A leucine on one of the target's helices anchors this binding site, with side chains from CDR1 and CDR2 of a 126-residue nanobody gathered around it. The target is a DDE Tnp4 domain-containing protein from Daphnia, possibly a single domain of it. All structures and outcomes here are predictions, with no measured affinity behind them.

Target sequence: MPMCFRRHYQNTVSIMDCFETQIQIPHDRNDQAATYSTYKSRNTVKYLISATPNGTINFISKGYAGRKSDQFIVRHSGYIENLKPGDEVLADKGFEVAEEIGLRGAKLTTPAFKRAAQLTQLETEISRQVSNVRIHIEREIGCMRMKFDIMRGPVIMSNLNTFQDNVCFYDKIVAVCCILSNLNPSIIPFE

Starting nanobody: QVQLQESGGGLVQAGGSLRLSCAASGNNFSNYLMGWYRQAPGKERELVASIASSGRTYYADSVKGRFTISRDNAKNTVYLQMNSLKPEDTAVYYCAANLVLRTGSGSYIIDGYRYWGQGTQVTVSS

In silico complex, binder last:
Amino acid sequence: MPMCFRRHYQNTVSIMDCFETQIQIPHDRNDQAATYSTYKSRNTVKYLISATPNGTINFISKGYAGRKSDQFIVRHSGYIENLKPGDEVLADKGFEVAEEIGLRGAKLTTPAFKRAAQLTQLETEISRQVSNVRIHIEREIGCMRMKFDIMRGPVIMSNLNTFQDNVCFYDKIVAVCCILSNLNPSIIPFE
Amino acid sequence: QVQLQESGGGLVQAGGSLRLSCAASGNNFSNYLMGWYRQAPGKERELVASIASSGRTYYADSVKGRFTISRDNAKNTVYLQMNSLKPEDTAVYYCAANLVLRTGSGSYIIDGYRYWGQGTQVTVSS
Repeated sequence: MPMCFRRHYQNTVSIMDCFETQIQIPHDRNDQAATYSTYKSRNTVKYLISATPNGTINFISKGYAGRKSDQFIVRHSGYIENLKPGDEVLADKGFEVAEEIGLRGAKLTTPAFKRAAQLTQLETEISRQVSNVRIHIEREIGCMRMKFDIMRGPVIMSNLNTFQDNVCFYDKIVAVCCILSNLNPSIIPFE
Repeated sequence: QVQLQESGGGLVQAGGSLRLSCAASGNNFSNYLMGWYRQAPGKERELVASIASSGRTYYADSVKGRFTISRDNAKNTVYLQMNSLKPEDTAVYYCAANLVLRTGSGSYIIDGYRYWGQGTQVTVSS
């Protein structure tokens, strides 16, 4: 039997999640509506991030308007296209992307939704395991926000002025912060 | 549970074609993700193509445009049509099945339940 799938379960776990940064309220009404996040009750830019359990960030998307769903971002960010056979994805939410992940030969584990408080013992254990591992990605995001003031927001509109062009200046800032977090704070970029 | 049996391998000249078949026994074939993997001597096994229960497909870049995966749920069979074969396509080809579980509470598990066939040798001569 192919050993790579069992080994990858142990060593190539990709924990994916989204985070949002508050932005200045856009003057344009369509941009206001598109960036408004009901979850955060504010206008935001949203990013898909993934990390290994040891905290290494291995994927960061471009910014998306805060109203975009996590599912939309997973489908459109290029995350799925970077998956390799045997990769294991842990995610907080069950998505309609399970087929796309499986077609790449990857595994997916998501926690159960709580409904009427009826979860099987298996579903409860899966949810606990995902939550335990996901704490590490939340800590990585929190650490970046502590180290880099610009990660806390609000993001000024000039840093978002090419937002609809797929990559804006703030997207570049977020990517650099991820790289620096992987390299340790003692490694200071020369540029 | 499912058992998988490949057929259709053999020797073919470069530029030629072969059609691999994978017969599945067991229930619920229509619910499985099916795939073809290959392994050349000394190389790691690699995913060649896959097909979901919905009919959506994936192809590795090395075979895109030359290979076509299809399934016939009535016959519990998956096919790999291989056209424009090259010597680098020489390998043992394995049929695989992945179970996609959706629990009653909505969680998804695509886990290590991968059923494999015995493999069929494909040899492409120059």

Numbering is sequential along each chain and follows no antibody scheme. The leucine is target L103, and its helix also carries E99 and E100. The nanobody's CDR3 pairs with the target strand at L108 and T110 and reaches E123 on another helix. Every edit is to the binder, and each variant is compared with the parent, the best design so far.

The first variant, D111Y, replaces a CDR3 aspartate that only grazes target K107. It is expected to hurt binding. The tyrosine merely brushes target K107, L122 and I126, and binder L47 loses contact with target P85. The ring probably gains too little to repay the loss of a negative charge near a lysine.

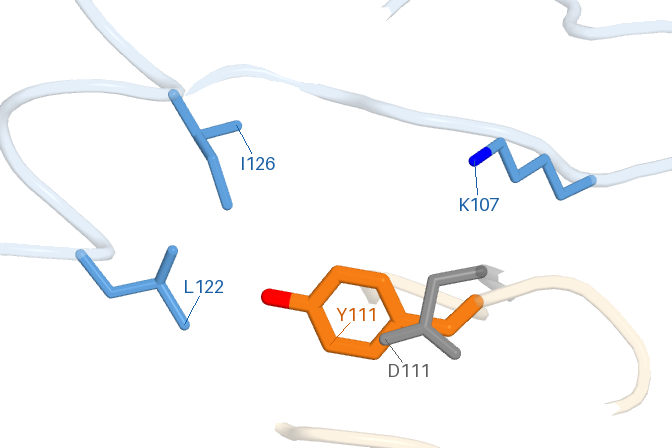
D111Y beside target K107, L122 and I126, with the old side chain gray, the new one orange and target residues blue. In every panel, a dashed line is a polar contact in that particular model; the description keeps to bonds found in a majority of the models.

S107D+I109V alters a CDR3 serine resting against target A112 and an isoleucine resting against target I126. Binding is expected to stay about the same. In a shifted pose, the aspartate hydrogen-bonds to the backbone of target G94 but approaches the like charge of E96, while the valine still meets I126. Binder Y108 loses a hydrogen bond to target T110, and contacts with target P85 and L108 lapse, so gains and losses may cancel.

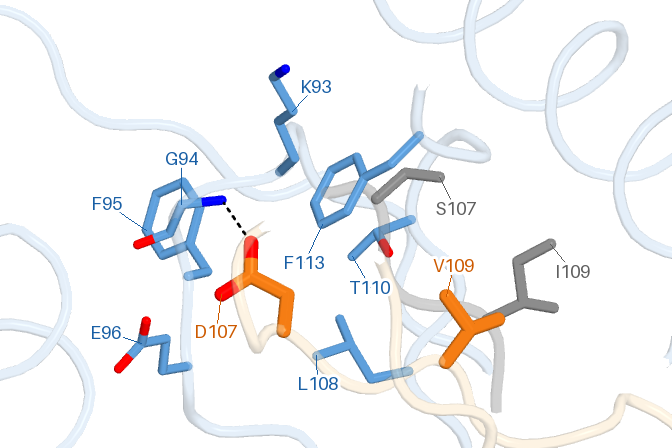
S107D+I109V near target G94, E96 and T110, with the old binder laid onto the new pose.

S105W changes a CDR3 serine that hydrogen-bonds to target E123. This is expected to hurt severely. The variant has no reliable modelled placement, and a likely reason is that tryptophan is too large for the space between E123 and the target loop around F113.

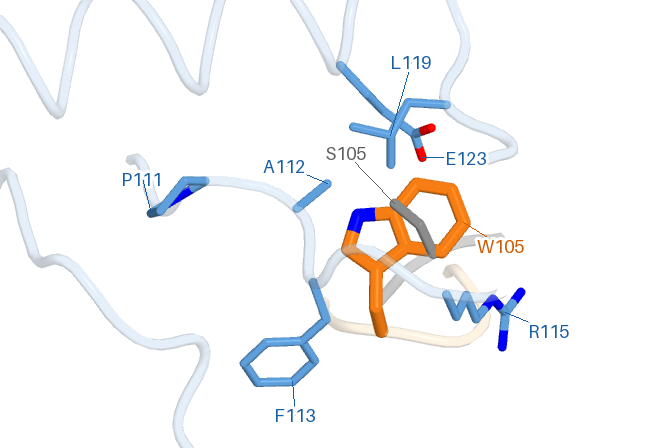
S105W laid onto the parent's pose, near target F113, L119 and E123.

In G112E, the edited residue is a CDR3 glycine in faint contact with target K107. The change is expected to hurt. The glutamate lies against K107 and forms a salt bridge with it, but also comes close to target E88, and binder I110 loses contact with target A98. Repulsion and poorer packing may outweigh the new ion pair.

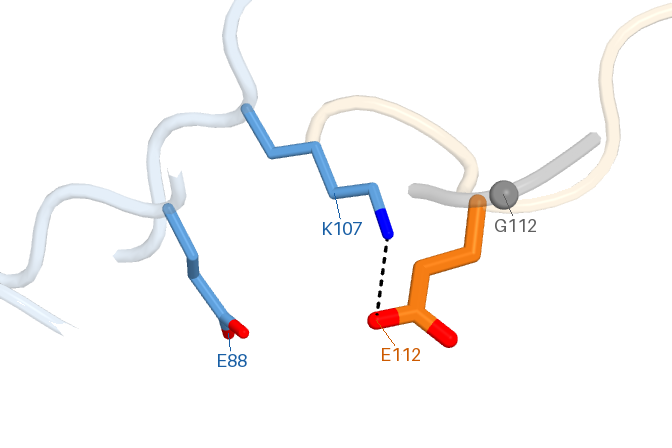
G112E with target E88 and K107.

S105G removes the serine side chain that bonds to target E123. It is expected to help, and the variant becomes the parent. The glycine backbone hydrogen-bonds to target E123 and to the backbone of F113 and K114. Nearby, binder G104 gains a bond to E123, binder S107 gains one to the backbone of target T110, and binder I110 reaches target G102. Lacking a side chain probably lets the loop settle close enough to bond through its main chain, which also fits the result with tryptophan.

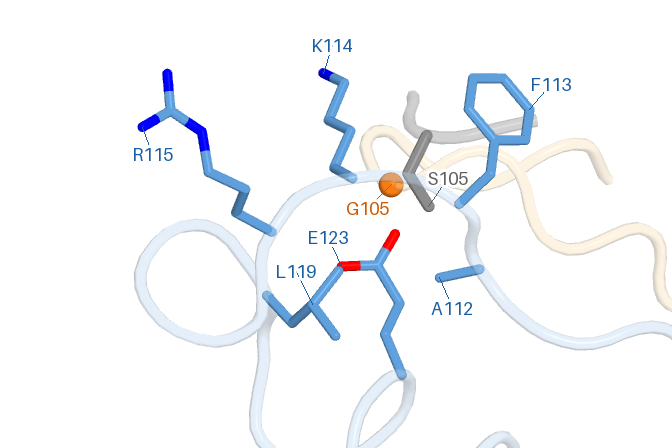
S105G with target F113, K114 and E123.

S107Y replaces a serine that now hydrogen-bonds to the backbone of target T110 and A112. The edit is expected to hurt. The tyrosine lies against target K93 and F113 instead, binder G104 and G105 lose their bonds to target E123, and binder Y108 loses its backbone pairing with T110. Accommodating the rigid ring appears to disturb the loop's hydrogen bonds.

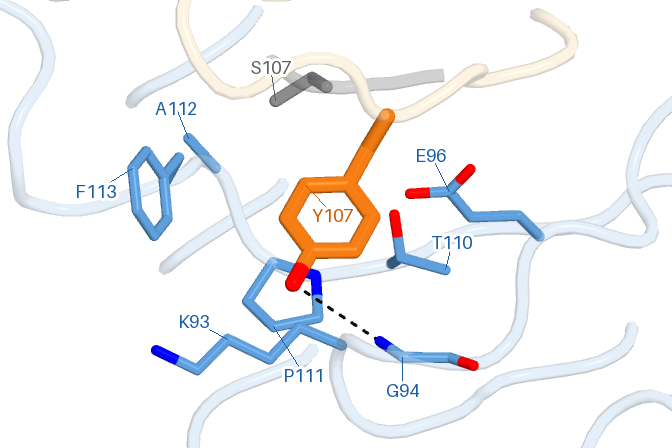
S107Y with target K93, T110, A112 and F113.

R56N+G105E edits both CDR2 and CDR3. Binder R56 lies against target E100 and L103 and forms a salt bridge with E100, despite the like charge of target R75 nearby, while binder G105 bonds to target F113, K114 and E123. Together the edits are expected to hurt. The pose shifts, the asparagine only skims target E99 and L103, and the glutamate rests against F113 without the glycine's bonds. Binder T103 and G104 lose their bonds to E123, as does S107 to target T110. Either the lost salt bridge or the disrupted loop could be responsible.

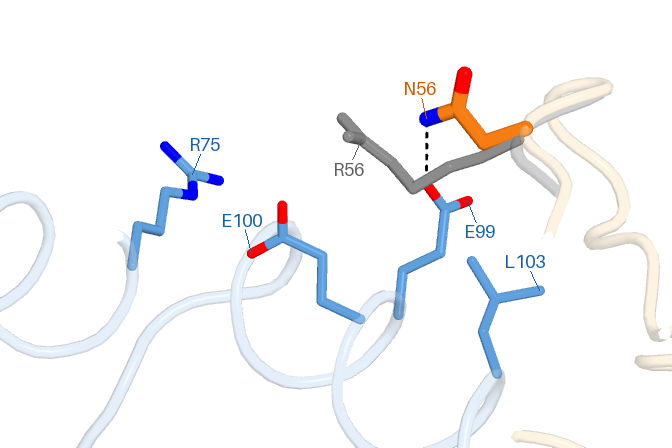
R56N with target R75, E99, E100 and L103.

R56N+S107P again removes the arginine paired with target E100, this time along with the serine bonded to target T110 and A112. This pair is expected to hurt. The asparagine again makes little contact. The proline fits against target A112, E123 and I126, but binder T103 loses its packing with E123, and G104 and G105 lose their bonds to it. Proline may constrain the loop unfavorably, although its effect cannot be separated from that of R56N.

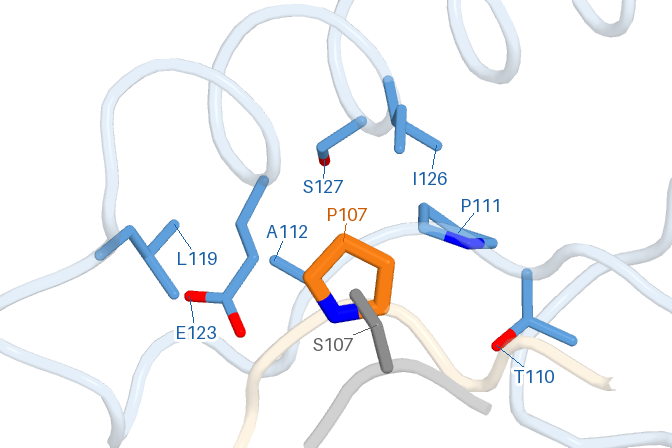
S107P with target A112, E123 and I126.

L33E puts an acid in place of the CDR1 leucine that contacts target G102 and L103. The edit is expected to hurt badly, and the complex can no longer be modelled with confidence. A charge is probably costly against this nonpolar patch, particularly with target E99 nearby.

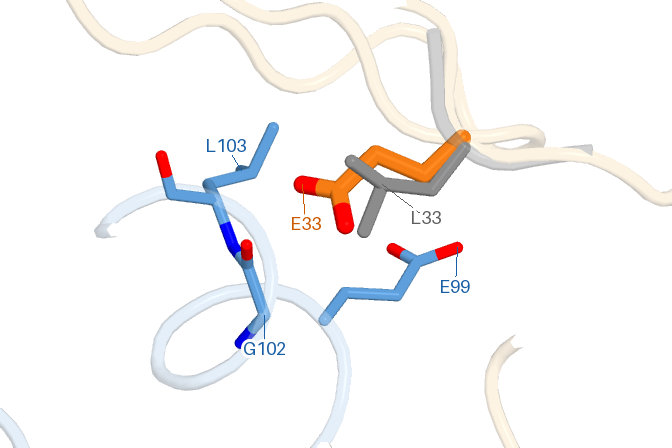
L33E laid onto the parent's pose, near target E99, G102 and L103.

Y108I+D111E changes two CDR3 residues. The tyrosine lies against target F95 and A98 and hydrogen-bonds to T110 through its backbone, and the aspartate grazes target K107. The combination is expected to help, so both edits pass into the parent. The isoleucine keeps the tyrosine's contacts, and the glutamate remains at the fringe of K107. Binder Y113 gains contact with target G105, while binder L47 loses target P85 and binder G104 loses its bond to E123. A β-branched residue may suit the strand pairing, but the contacts do not clearly explain the gain, and neither edit can be credited alone.

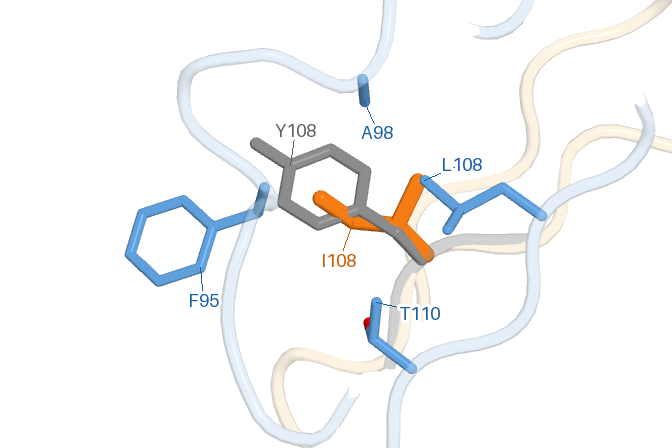
Y108I with target F95, A98, L108 and T110.

L33K+I51T replaces the leucine against target G102 and a CDR2 isoleucine at the edge of target L103. These edits are expected to hurt by a wide margin. The lysine only brushes target A98, E99 and G102, the threonine stays peripheral, and binder R56 loses contact with L103. Taken with L33E, this suggests that position 33 accepts neither charge, although I51T may contribute.

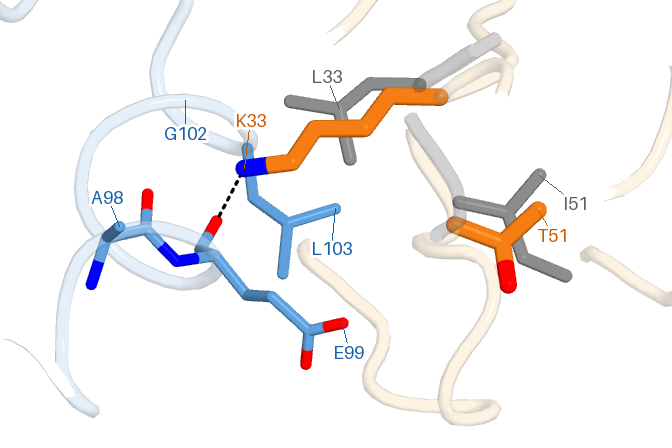
L33K+I51T with target A98, E99, G102 and L103.

S107M exchanges the serine bonded to the backbone of target T110 and A112 for methionine. It is expected to help and is carried forward. The methionine nestles among target P111, A112, E123 and I126. Binder R56 gains a salt bridge with target E99, while binder I109 loses contact with I126. Proline reached much the same surface and tyrosine lay elsewhere, both with loop bonds lost, so the advantage may come from a flexible chain that fills this space without straining the backbone.

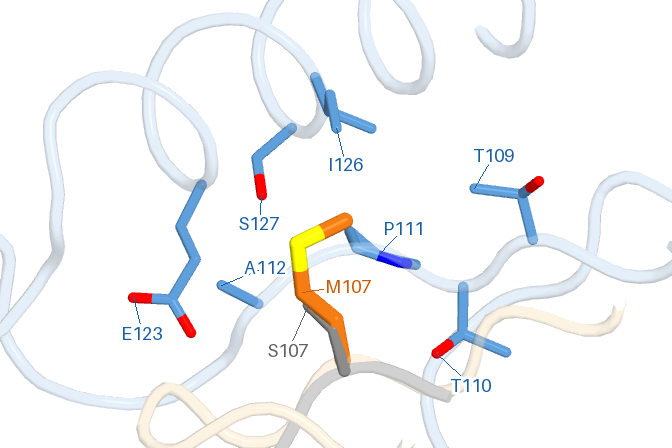
S107M with target P111, A112, E123 and I126.

Y58D+I108L alters the CDR2 tyrosine lying across target L103 and R104 and the isoleucine that contacts target F95 and A98 and pairs with T110. The variant is expected to hurt greatly. No dependable binding mode emerges. Replacing the aromatic cover of L103 with a charge is a plausible cause, but the altered branching at position 108 may also matter.

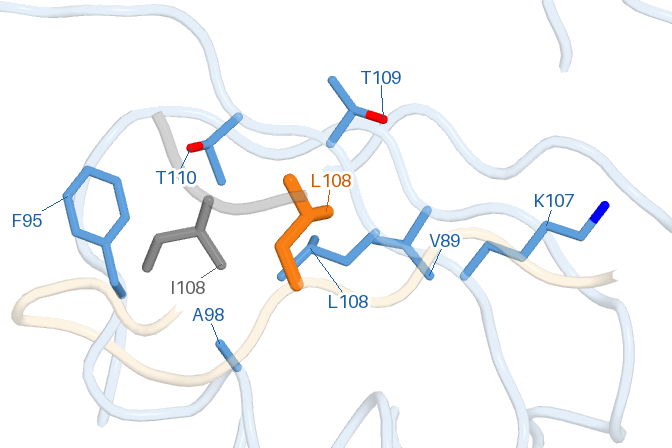
I108L laid onto the parent's pose, near target F95, A98 and T110.

T57Y enlarges a CDR2 threonine in marginal contact with target L103. It is expected to make little difference, and the parent stays. The tyrosine is equally marginal, which probably explains the tolerance, although binder L47 regains target P85.

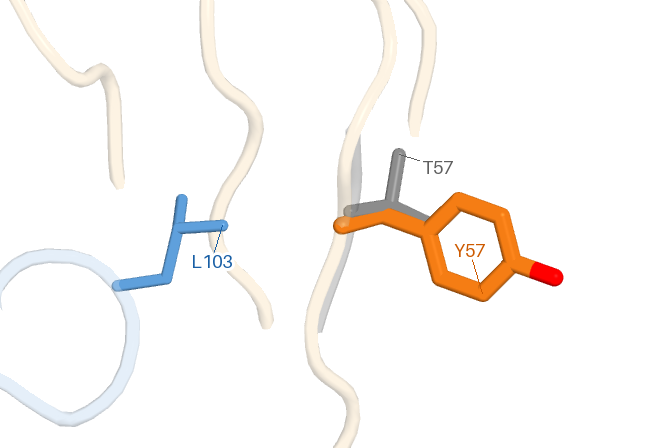
T57Y with target L103.

T103S trims a CDR3 threonine that lies against target E123 and hydrogen-bonds to it. The edit is expected to neither help nor hurt and is not retained. Serine keeps both interactions, suggesting that the methyl group adds little.

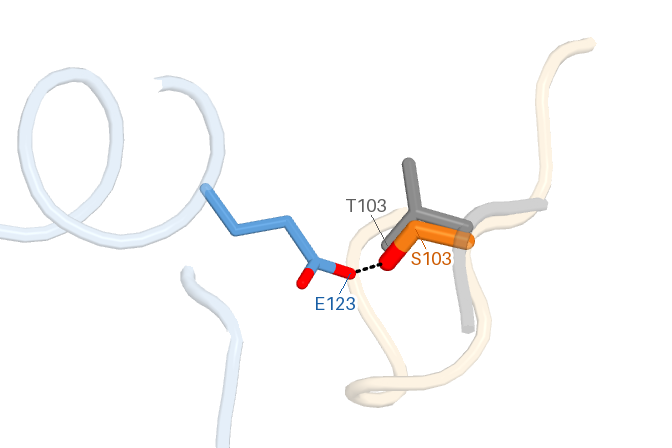
T103S with target E123.

L101I changes a CDR3 leucine with no consistent target contact. Binding is expected to be essentially unchanged, and the parent is kept. The isoleucine also stays clear of the target, so the swap probably has little to act on.

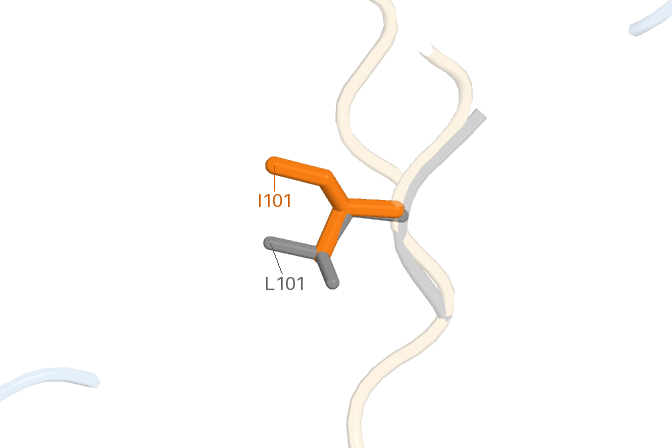
L101I, with no target residue close enough to be drawn.

The best design carries S105G+S107M+Y108I+D111E, all in CDR3. It is expected to bind far better than the starting nanobody, and its interface is modelled with confidence.

Final nanobody: QVQLQESGGGLVQAGGSLRLSCAASGNNFSNYLMGWYRQAPGKERELVASIASSGRTYYADSVKGRFTISRDNAKNTVYLQMNSLKPEDTAVYYCAANLVLRTGGGMIIIEGYRYWGQGTQVTVSS

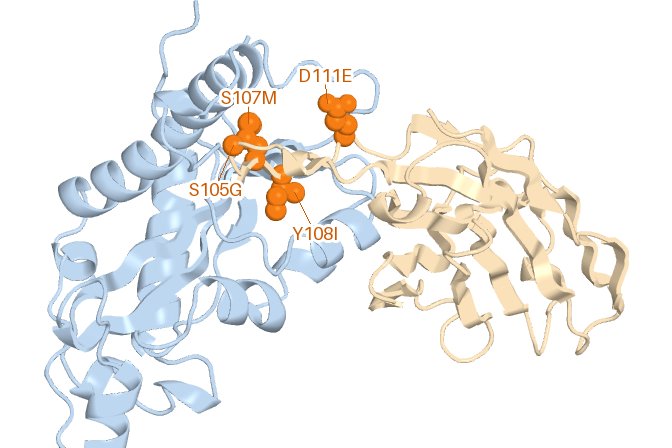
The final complex, with the target pale blue, the binder pale orange and the side chains that differ from the start as orange spheres.

The predictions favor a binder that covers the target helix around G102 and L103 with nonpolar and aromatic groups, here binder L33, A52 and Y58. Polar residues complete this patch: binder S50 bonds to the backbone of target L103, S54 bonds to target E99, and R56 pairs with target E99 and E100. In CDR3, they favor a small hydroxyl side chain at 103 and glycine at 105 for bonding to target E123 and the F113–K114 backbone, with a flexible hydrophobic residue at 107 reaching target P111, A112 and I126. Hydrophobic residues at binder 108 and 110 cover target F95 and A98 while their backbones pair with target T110 and L108. Binder positions 57 and 101 appear tolerant.

The predictions argue against charge at binder 33, bulk at 105, tyrosine at 107 or 111, and glutamate at 112, where target E88 lies close. Less certainly, because these edits come only in pairs, they also argue against losing R56 or Y58, proline at 107 and leucine at 108. Throughout, added side-chain contact is favored only when it leaves the CDR3 backbone bonds to the target intact.